# A nanobody interface with the ribonuclease VapC

The starting design was a nanobody (VHH) modelled with all three complementarity-determining regions (CDRs) against a largely helical face of the ribonuclease VapC from Opitutae. All structures and binding effects described here were computed, not measured.

Target sequence: MTAHYHLDANVVLRFLRNDDPKQSPAAARLFARAKDGKVELSITAVTVAEIFYVLARIYKHARPEAASLILPLCQSAIVGVEQRHRVLDALHRVAKANVDFGDAYLAATAAEHGEQIASFDRDLQAFTDVTTVVPA

Starting nanobody: EVQLVESGGGLVQPGGSLRLSCTTSTSSIFFFDMGWYRQAPGKQRELVASIALALVTKYADSMKGRFTISRDNARNTVFLEMNNLTTEDTAVYYCNARSYSSEGDLLDYWGQGTQVTVSS

Residues are numbered sequentially along each chain, not by an antibody scheme. In CDR1, Phe30 and Phe31 covered a hydrophobic target patch that included Phe15, Leu16, Pro72 and Leu73. CDR2 lay along target Leu16 and Arg17, with the backbones of binder Leu53 and Ala54 hydrogen-bonded to that of Leu16. CDR3 followed the target helix from Pro25 to Asp36 and reached Lys38 in the loop beyond.

## The CDR3 edge and its polar partners

The first variant combined V56W with S102F and was predicted to impair binding severely. Binder Val56 had rested against target Arg17, while Ser102 had hydrogen-bonded to target Asp36 and Lys38. The variant could not be placed reliably, so either the added bulk or the missing hydroxyl may have been responsible.

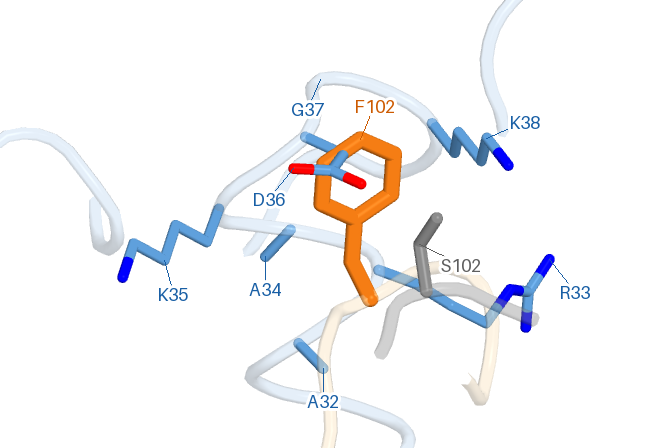
S102F laid onto the earlier design's pose near target Arg33, Asp36 and Lys38, with the old side chain gray, the new one orange and target residues blue. In every panel, a dashed line is a polar contact in that particular model; some don't hold up in repeat predictions, and the text doesn't count them.

F31L with S102E was also strongly disfavored by the calculation, and gave no dependable pose. Leucine removed the aromatic ring that had met target Phe15, Leu73, Ser76 and Ile78. Glutamate would have brought a negative charge near target Asp36, a plausible penalty despite the neighboring Lys38.

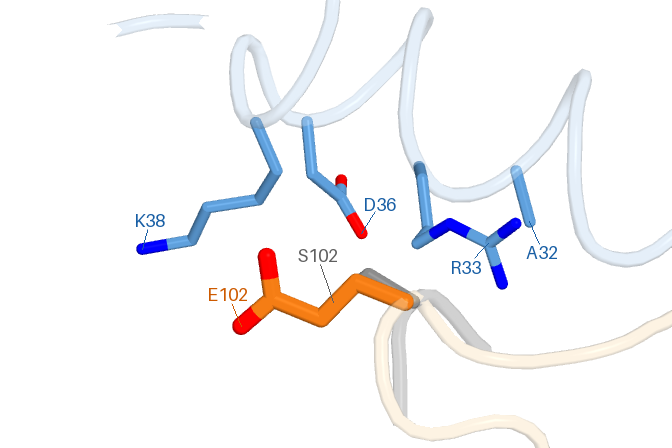
S102E beside target Ala32, Arg33, Asp36 and Lys38.

## CDR1 at Asn18 and the hydrophobic patch

Pairing D33V with G104Y was predicted to impair binding. Valine still touched target Asn18 but could not form the hydrogen bond that aspartate had made. Binder Tyr104 lay against target Arg29, which glycine had only grazed, yet this added contact apparently did not cover the cost of the pair.

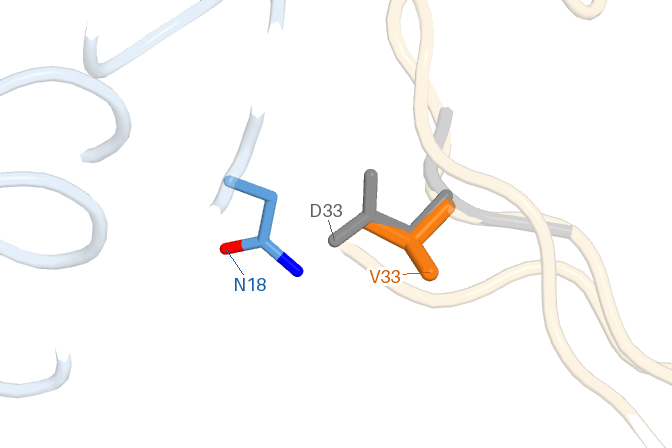
D33V next to target Asn18.

The substitutions F30V and L55Y were together disfavored. Binder Phe30 had spanned target Leu16, Pro72 and Leu73, whereas valine reached only Pro72, which binder Phe31 now touched as well. Tyr55 met the same target residues as the original leucine, Glu65 and Leu69. Poorer coverage of the hydrophobic patch was therefore the more evident explanation, although it was not isolated.

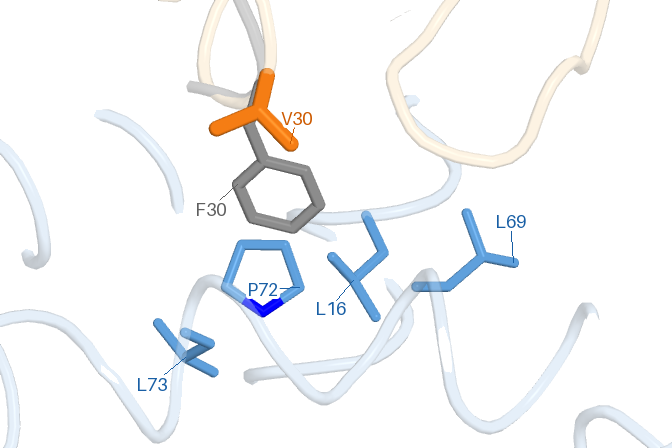
F30V among target Leu16, Leu69, Pro72 and Leu73.

A variant carrying F30Y and E103Q was predicted to improve binding, and replaced the start as the best design so far. Tyrosine gave up target Leu16 but kept a ring against Pro72 and Leu73 and added a hydrogen bond to the backbone of Leu69. Binder Gln103 lost the glutamate's salt bridge to target Lys38 and scarcely reached it. The new hydrogen bond offered one possible reason for the gain, and both substitutions were carried forward.

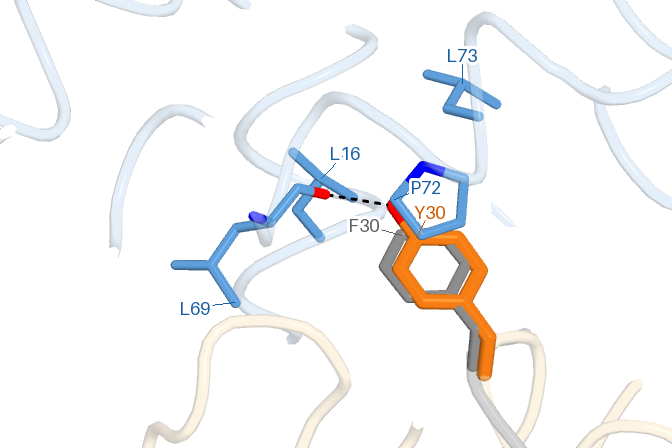
F30Y with target Leu16, Leu69, Pro72 and Leu73.

## Aromatic side chains on the target helices

On this background, the calculation disfavored D33H with Y100S. Histidine stayed beside target Asn18 without hydrogen-bonding to it. Binder Tyr100 had stretched across target Pro25, Ala28 and Arg29, but serine retained only Ala28, and binder Ser102 lost its packing against target Asp36. A small side chain probably left too much of this helix uncovered.

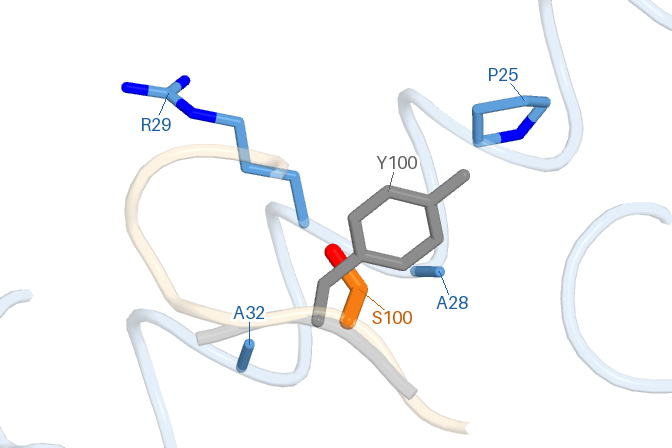
Y100S facing target Pro25, Ala28, Arg29 and Ala32.

Y30I with Y100R was predicted to impair binding greatly. Of the target partners of Tyr30, isoleucine kept only Pro72. Arg100 still lay on target Pro25 and Ala28 but brought its positive charge close to Arg29, where repulsion would be expected. Packing was also lost between binder Leu53 and target Phe15, and between binder Ser102 and target Asp36, suggesting a wider loosening.

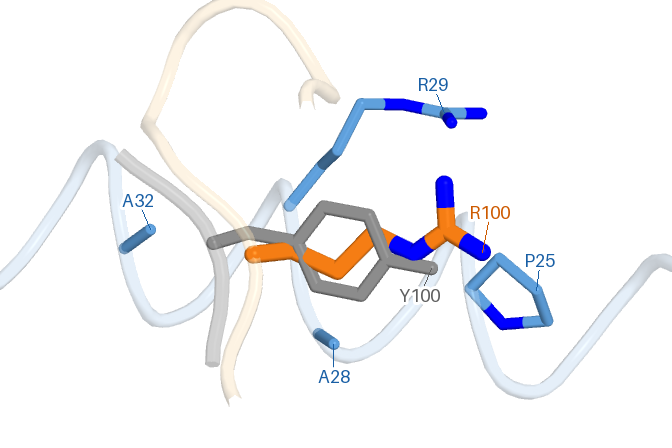
Y100R near target Pro25, Ala28, Arg29 and Ala32.

## CDR2 and the flanking loops

The reversion Y30F, combined with A52S, left predicted binding about the same, and neither substitution was kept. Phenylalanine contacted target Leu69 and Pro72 but lacked the tyrosine's hydrogen bond. Binder Ser52 preserved the alanine's contact with target Arg17 and added hydrogen bonds to the backbone of Leu16 and Arg17. A gain in one loop may have offset a loss in the other.

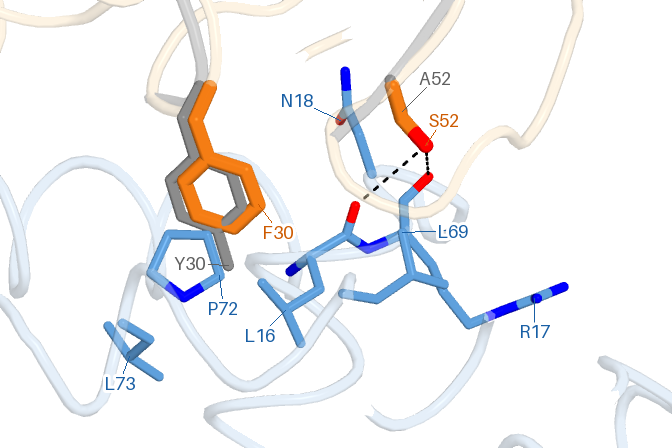
Y30F and A52S with target Leu16, Arg17, Leu69 and Pro72.

When Y30I was paired with A54L, the variant was heavily disfavored and had no well-defined placement. Binder Ala54 had sat against target Leu16 and Arg17 where the two backbones bonded, an approach that probably left little room for leucine. Isoleucine simultaneously removed the ring and hydroxyl of Tyr30, so the cause remained uncertain.

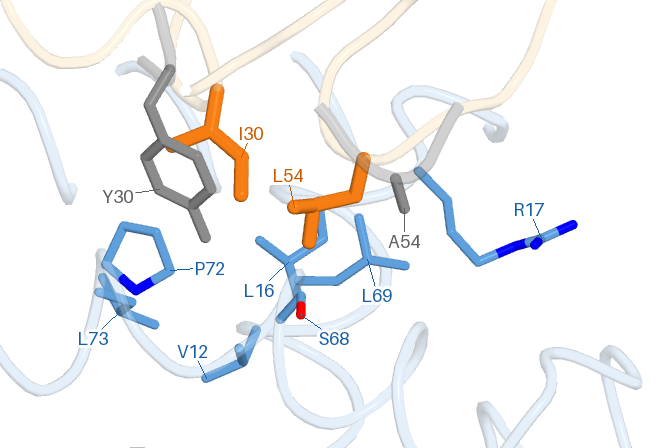
A54L and Y30I laid onto the earlier design's pose near target Leu16, Arg17, Leu69 and Pro72.

Y100D and S102T together were predicted to impair binding sharply. Aspartate might have complemented target Arg29, but it lacked the broad surface that tyrosine had laid on the helix. Threonine kept a hydroxyl for target Asp36 and Lys38 while adding a methyl branch that could have misdirected it. Without a trustworthy pose, neither reading could be checked.

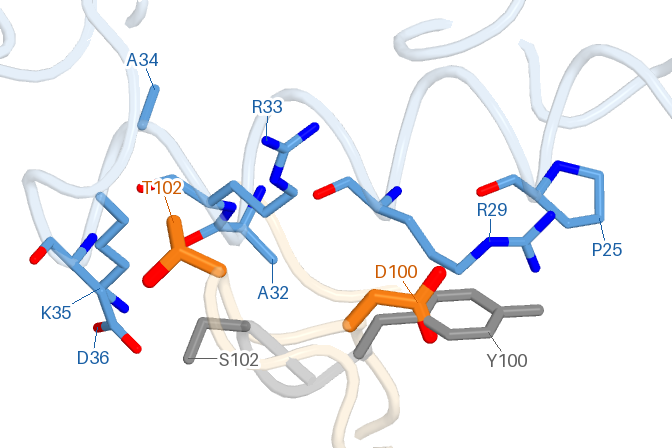
S102T and Y100D laid onto the earlier design's pose by target Pro25, Arg29, Arg33 and Asp36.

The combination of A54F and K58S was strongly disfavored, again without a settled complex. Binder Lys58 had only brushed target Asn18, whereas Ala54 had fitted closely against target Leu16 and Arg17. Crowding by the phenyl ring thus seemed the likelier cause, consistent with the earlier leucine variant.

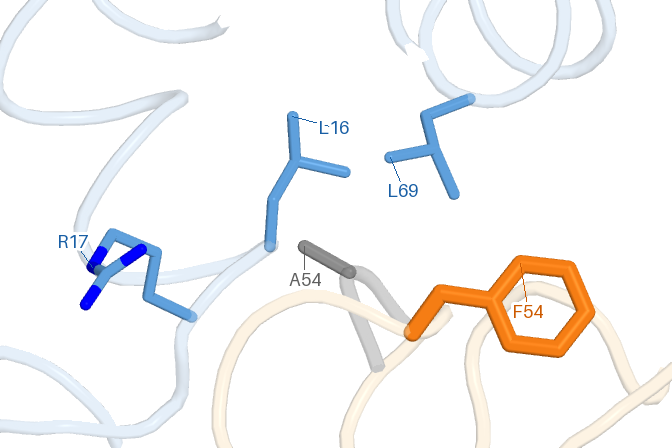
A54F beside target Leu16, Arg17 and Leu69.

Y30K with S102N was predicted to impair binding by a wide margin, and its contacts could not be assigned reliably. Lysine put a flexible, charged chain where a ring had covered target Pro72 and Leu73. Asparagine remained polar, but its longer reach may not have reproduced the serine's hydrogen bonds to target Asp36 and Lys38.

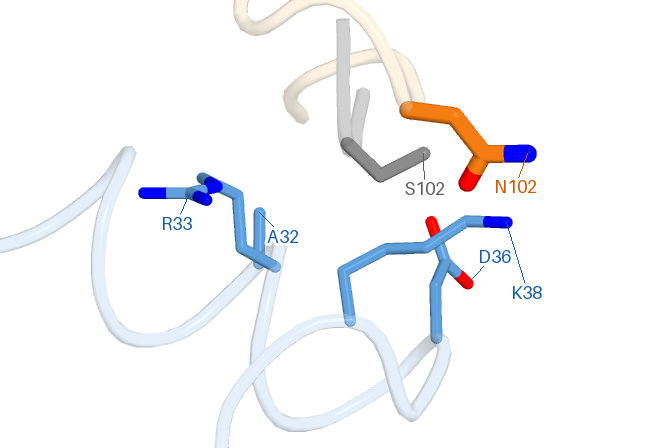
S102N among target Ala32, Arg33, Asp36 and Lys38.

The variant bearing F31S and S102I was heavily disfavored by the calculation. It made a hydrophobic contact near target Leu73 and Ile78 small and polar, and a polar contact with target Asp36 and Lys38 hydrophobic. No convincing pose emerged, and either mismatch could have contributed.

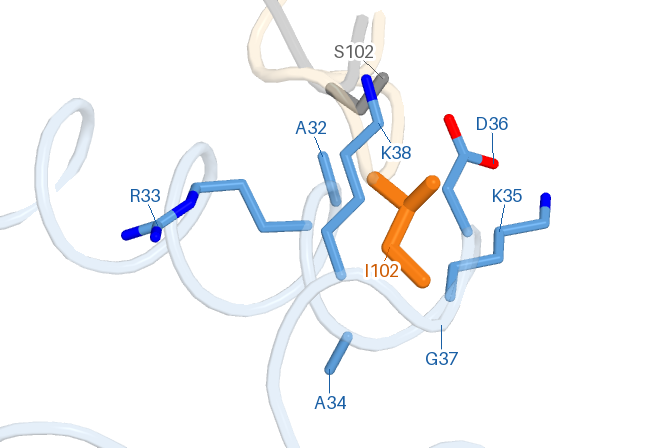
S102I laid onto the earlier design's pose near target Arg33, Asp36 and Lys38.

## The target backbone around Phe15 to Asn18

The adjacent substitutions F32Q and D33T were predicted to improve binding, and both entered the best design so far. Binder Phe32 had made no consistent target contact. Glutamine settled against target Phe15 and Asn18 and hydrogen-bonded to the backbone of Phe15 and Ser24, a role suited to an amide that can both donate and accept. This may have outweighed the loss of the hydrogen bond to Asn18, which Thr33 merely touched.

The rest of CDR1 also changed partners. Binder Ile29 came onto target Pro72 and Leu73, Tyr30 left target Leu69 and Pro72 and reached Lys35, and Phe31 parted from target Phe15. The gain could therefore have reflected the arrangement of the whole loop.

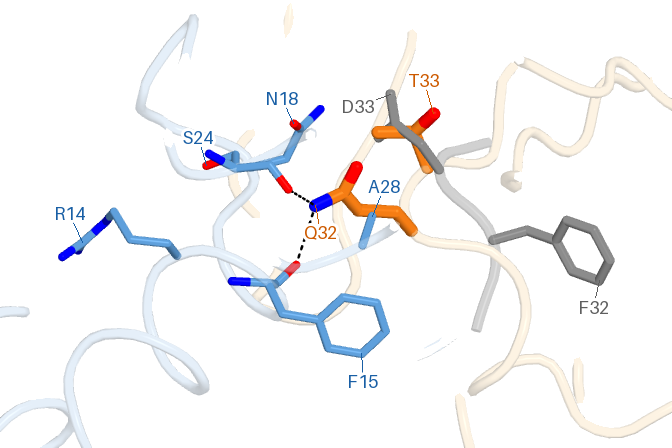
F32Q and D33T with target Arg14, Phe15, Asn18, Ser24 and Ala28.

A52S with the reversion Q103E was favored by the calculation, and this variant became the best design so far. Ser52 again hydrogen-bonded to the backbone of target Leu16 and Arg17, while Glu103 restored the salt bridge to target Lys38. Binder Thr33 also exchanged simple contact with target Asn18 for a hydrogen bond. Since A52S had earlier belonged to a neutral pair, and Glu103 had been removed in a favored one, neither substitution could be credited alone.

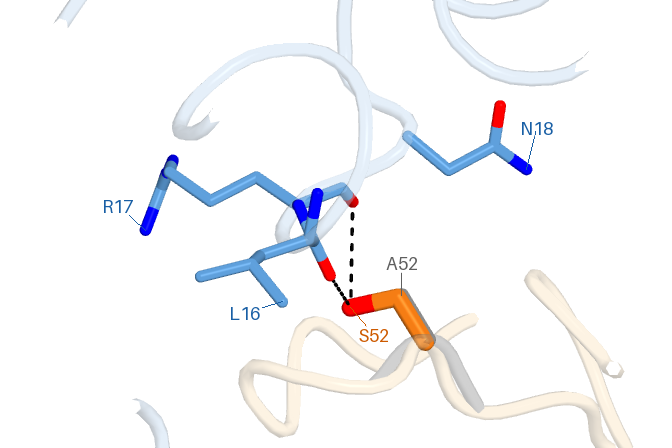
A52S alongside target Leu16, Arg17 and Asn18.

## CDR3 between Arg29 and Lys38

S102Y with G104I was predicted to impair binding and was not retained. Tyrosine lay against target Arg33, Asp36 and Lys38 without the serine's hydrogen bonds, and Ile104 found no lasting partner. Binder Asp105 gained a salt bridge to target Arg29, but Glu103 lost its own to Lys38. A large residue could thus fit at position 102, apparently at the expense of the polar contacts there.

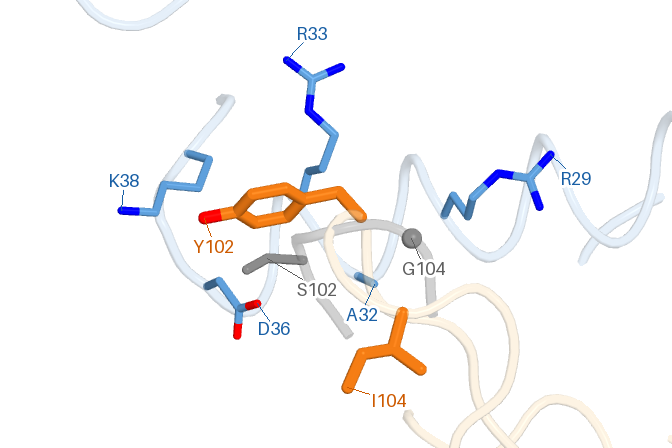
S102Y and G104I near target Arg29, Arg33, Asp36 and Lys38.

## The interface as a whole

The best design overall carried F30Y, F32Q, D33T and A52S, with position 103 back at glutamate. It was predicted to bind far better than the start, through a confidently modelled interface.

Final nanobody: EVQLVESGGGLVQPGGSLRLSCTTSTSSIYFQTMGWYRQAPGKQRELVASISLALVTKYADSMKGRFTISRDNARNTVFLEMNNLTTEDTAVYYCNARSYSSEGDLLDYWGQGTQVTVSS

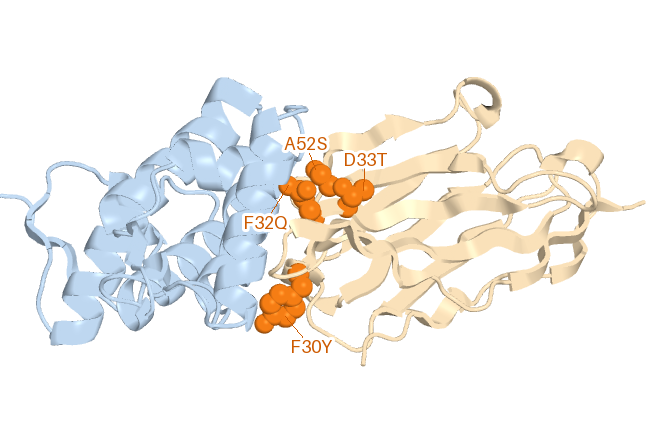
The whole final complex, with the target pale blue, the binder pale orange and side chains that differ from the start as orange spheres.

Because substitutions always came in pairs, the preferences at single positions remained inferences. The predictions favored modest polar side chains facing target Phe15 to Asn18: an amide at binder position 32 and a hydroxyl at 52 for the target backbone, with Thr33 bonding to Asn18. Beside them, binder Leu53 and a small Ala54 held the backbone of target Leu16, while Ile29, Leu55 and Val56 supplied hydrophobic packing. Aromatic rings were preferred at positions 30 and 100, although Tyr30 ended against target Lys35 and Ile78, away from its first partners. At the CDR3 edge, the favored design placed Ser102 against target Asp36 and Lys38, with Glu103 pairing with the lysine.

The calculations argued against enlarging binder Ala54, removing the rings at positions 30, 31 or 100, and placing a positive charge beside target Arg29. They also argued against replacing binder Ser102, since every variant that did so was disfavored.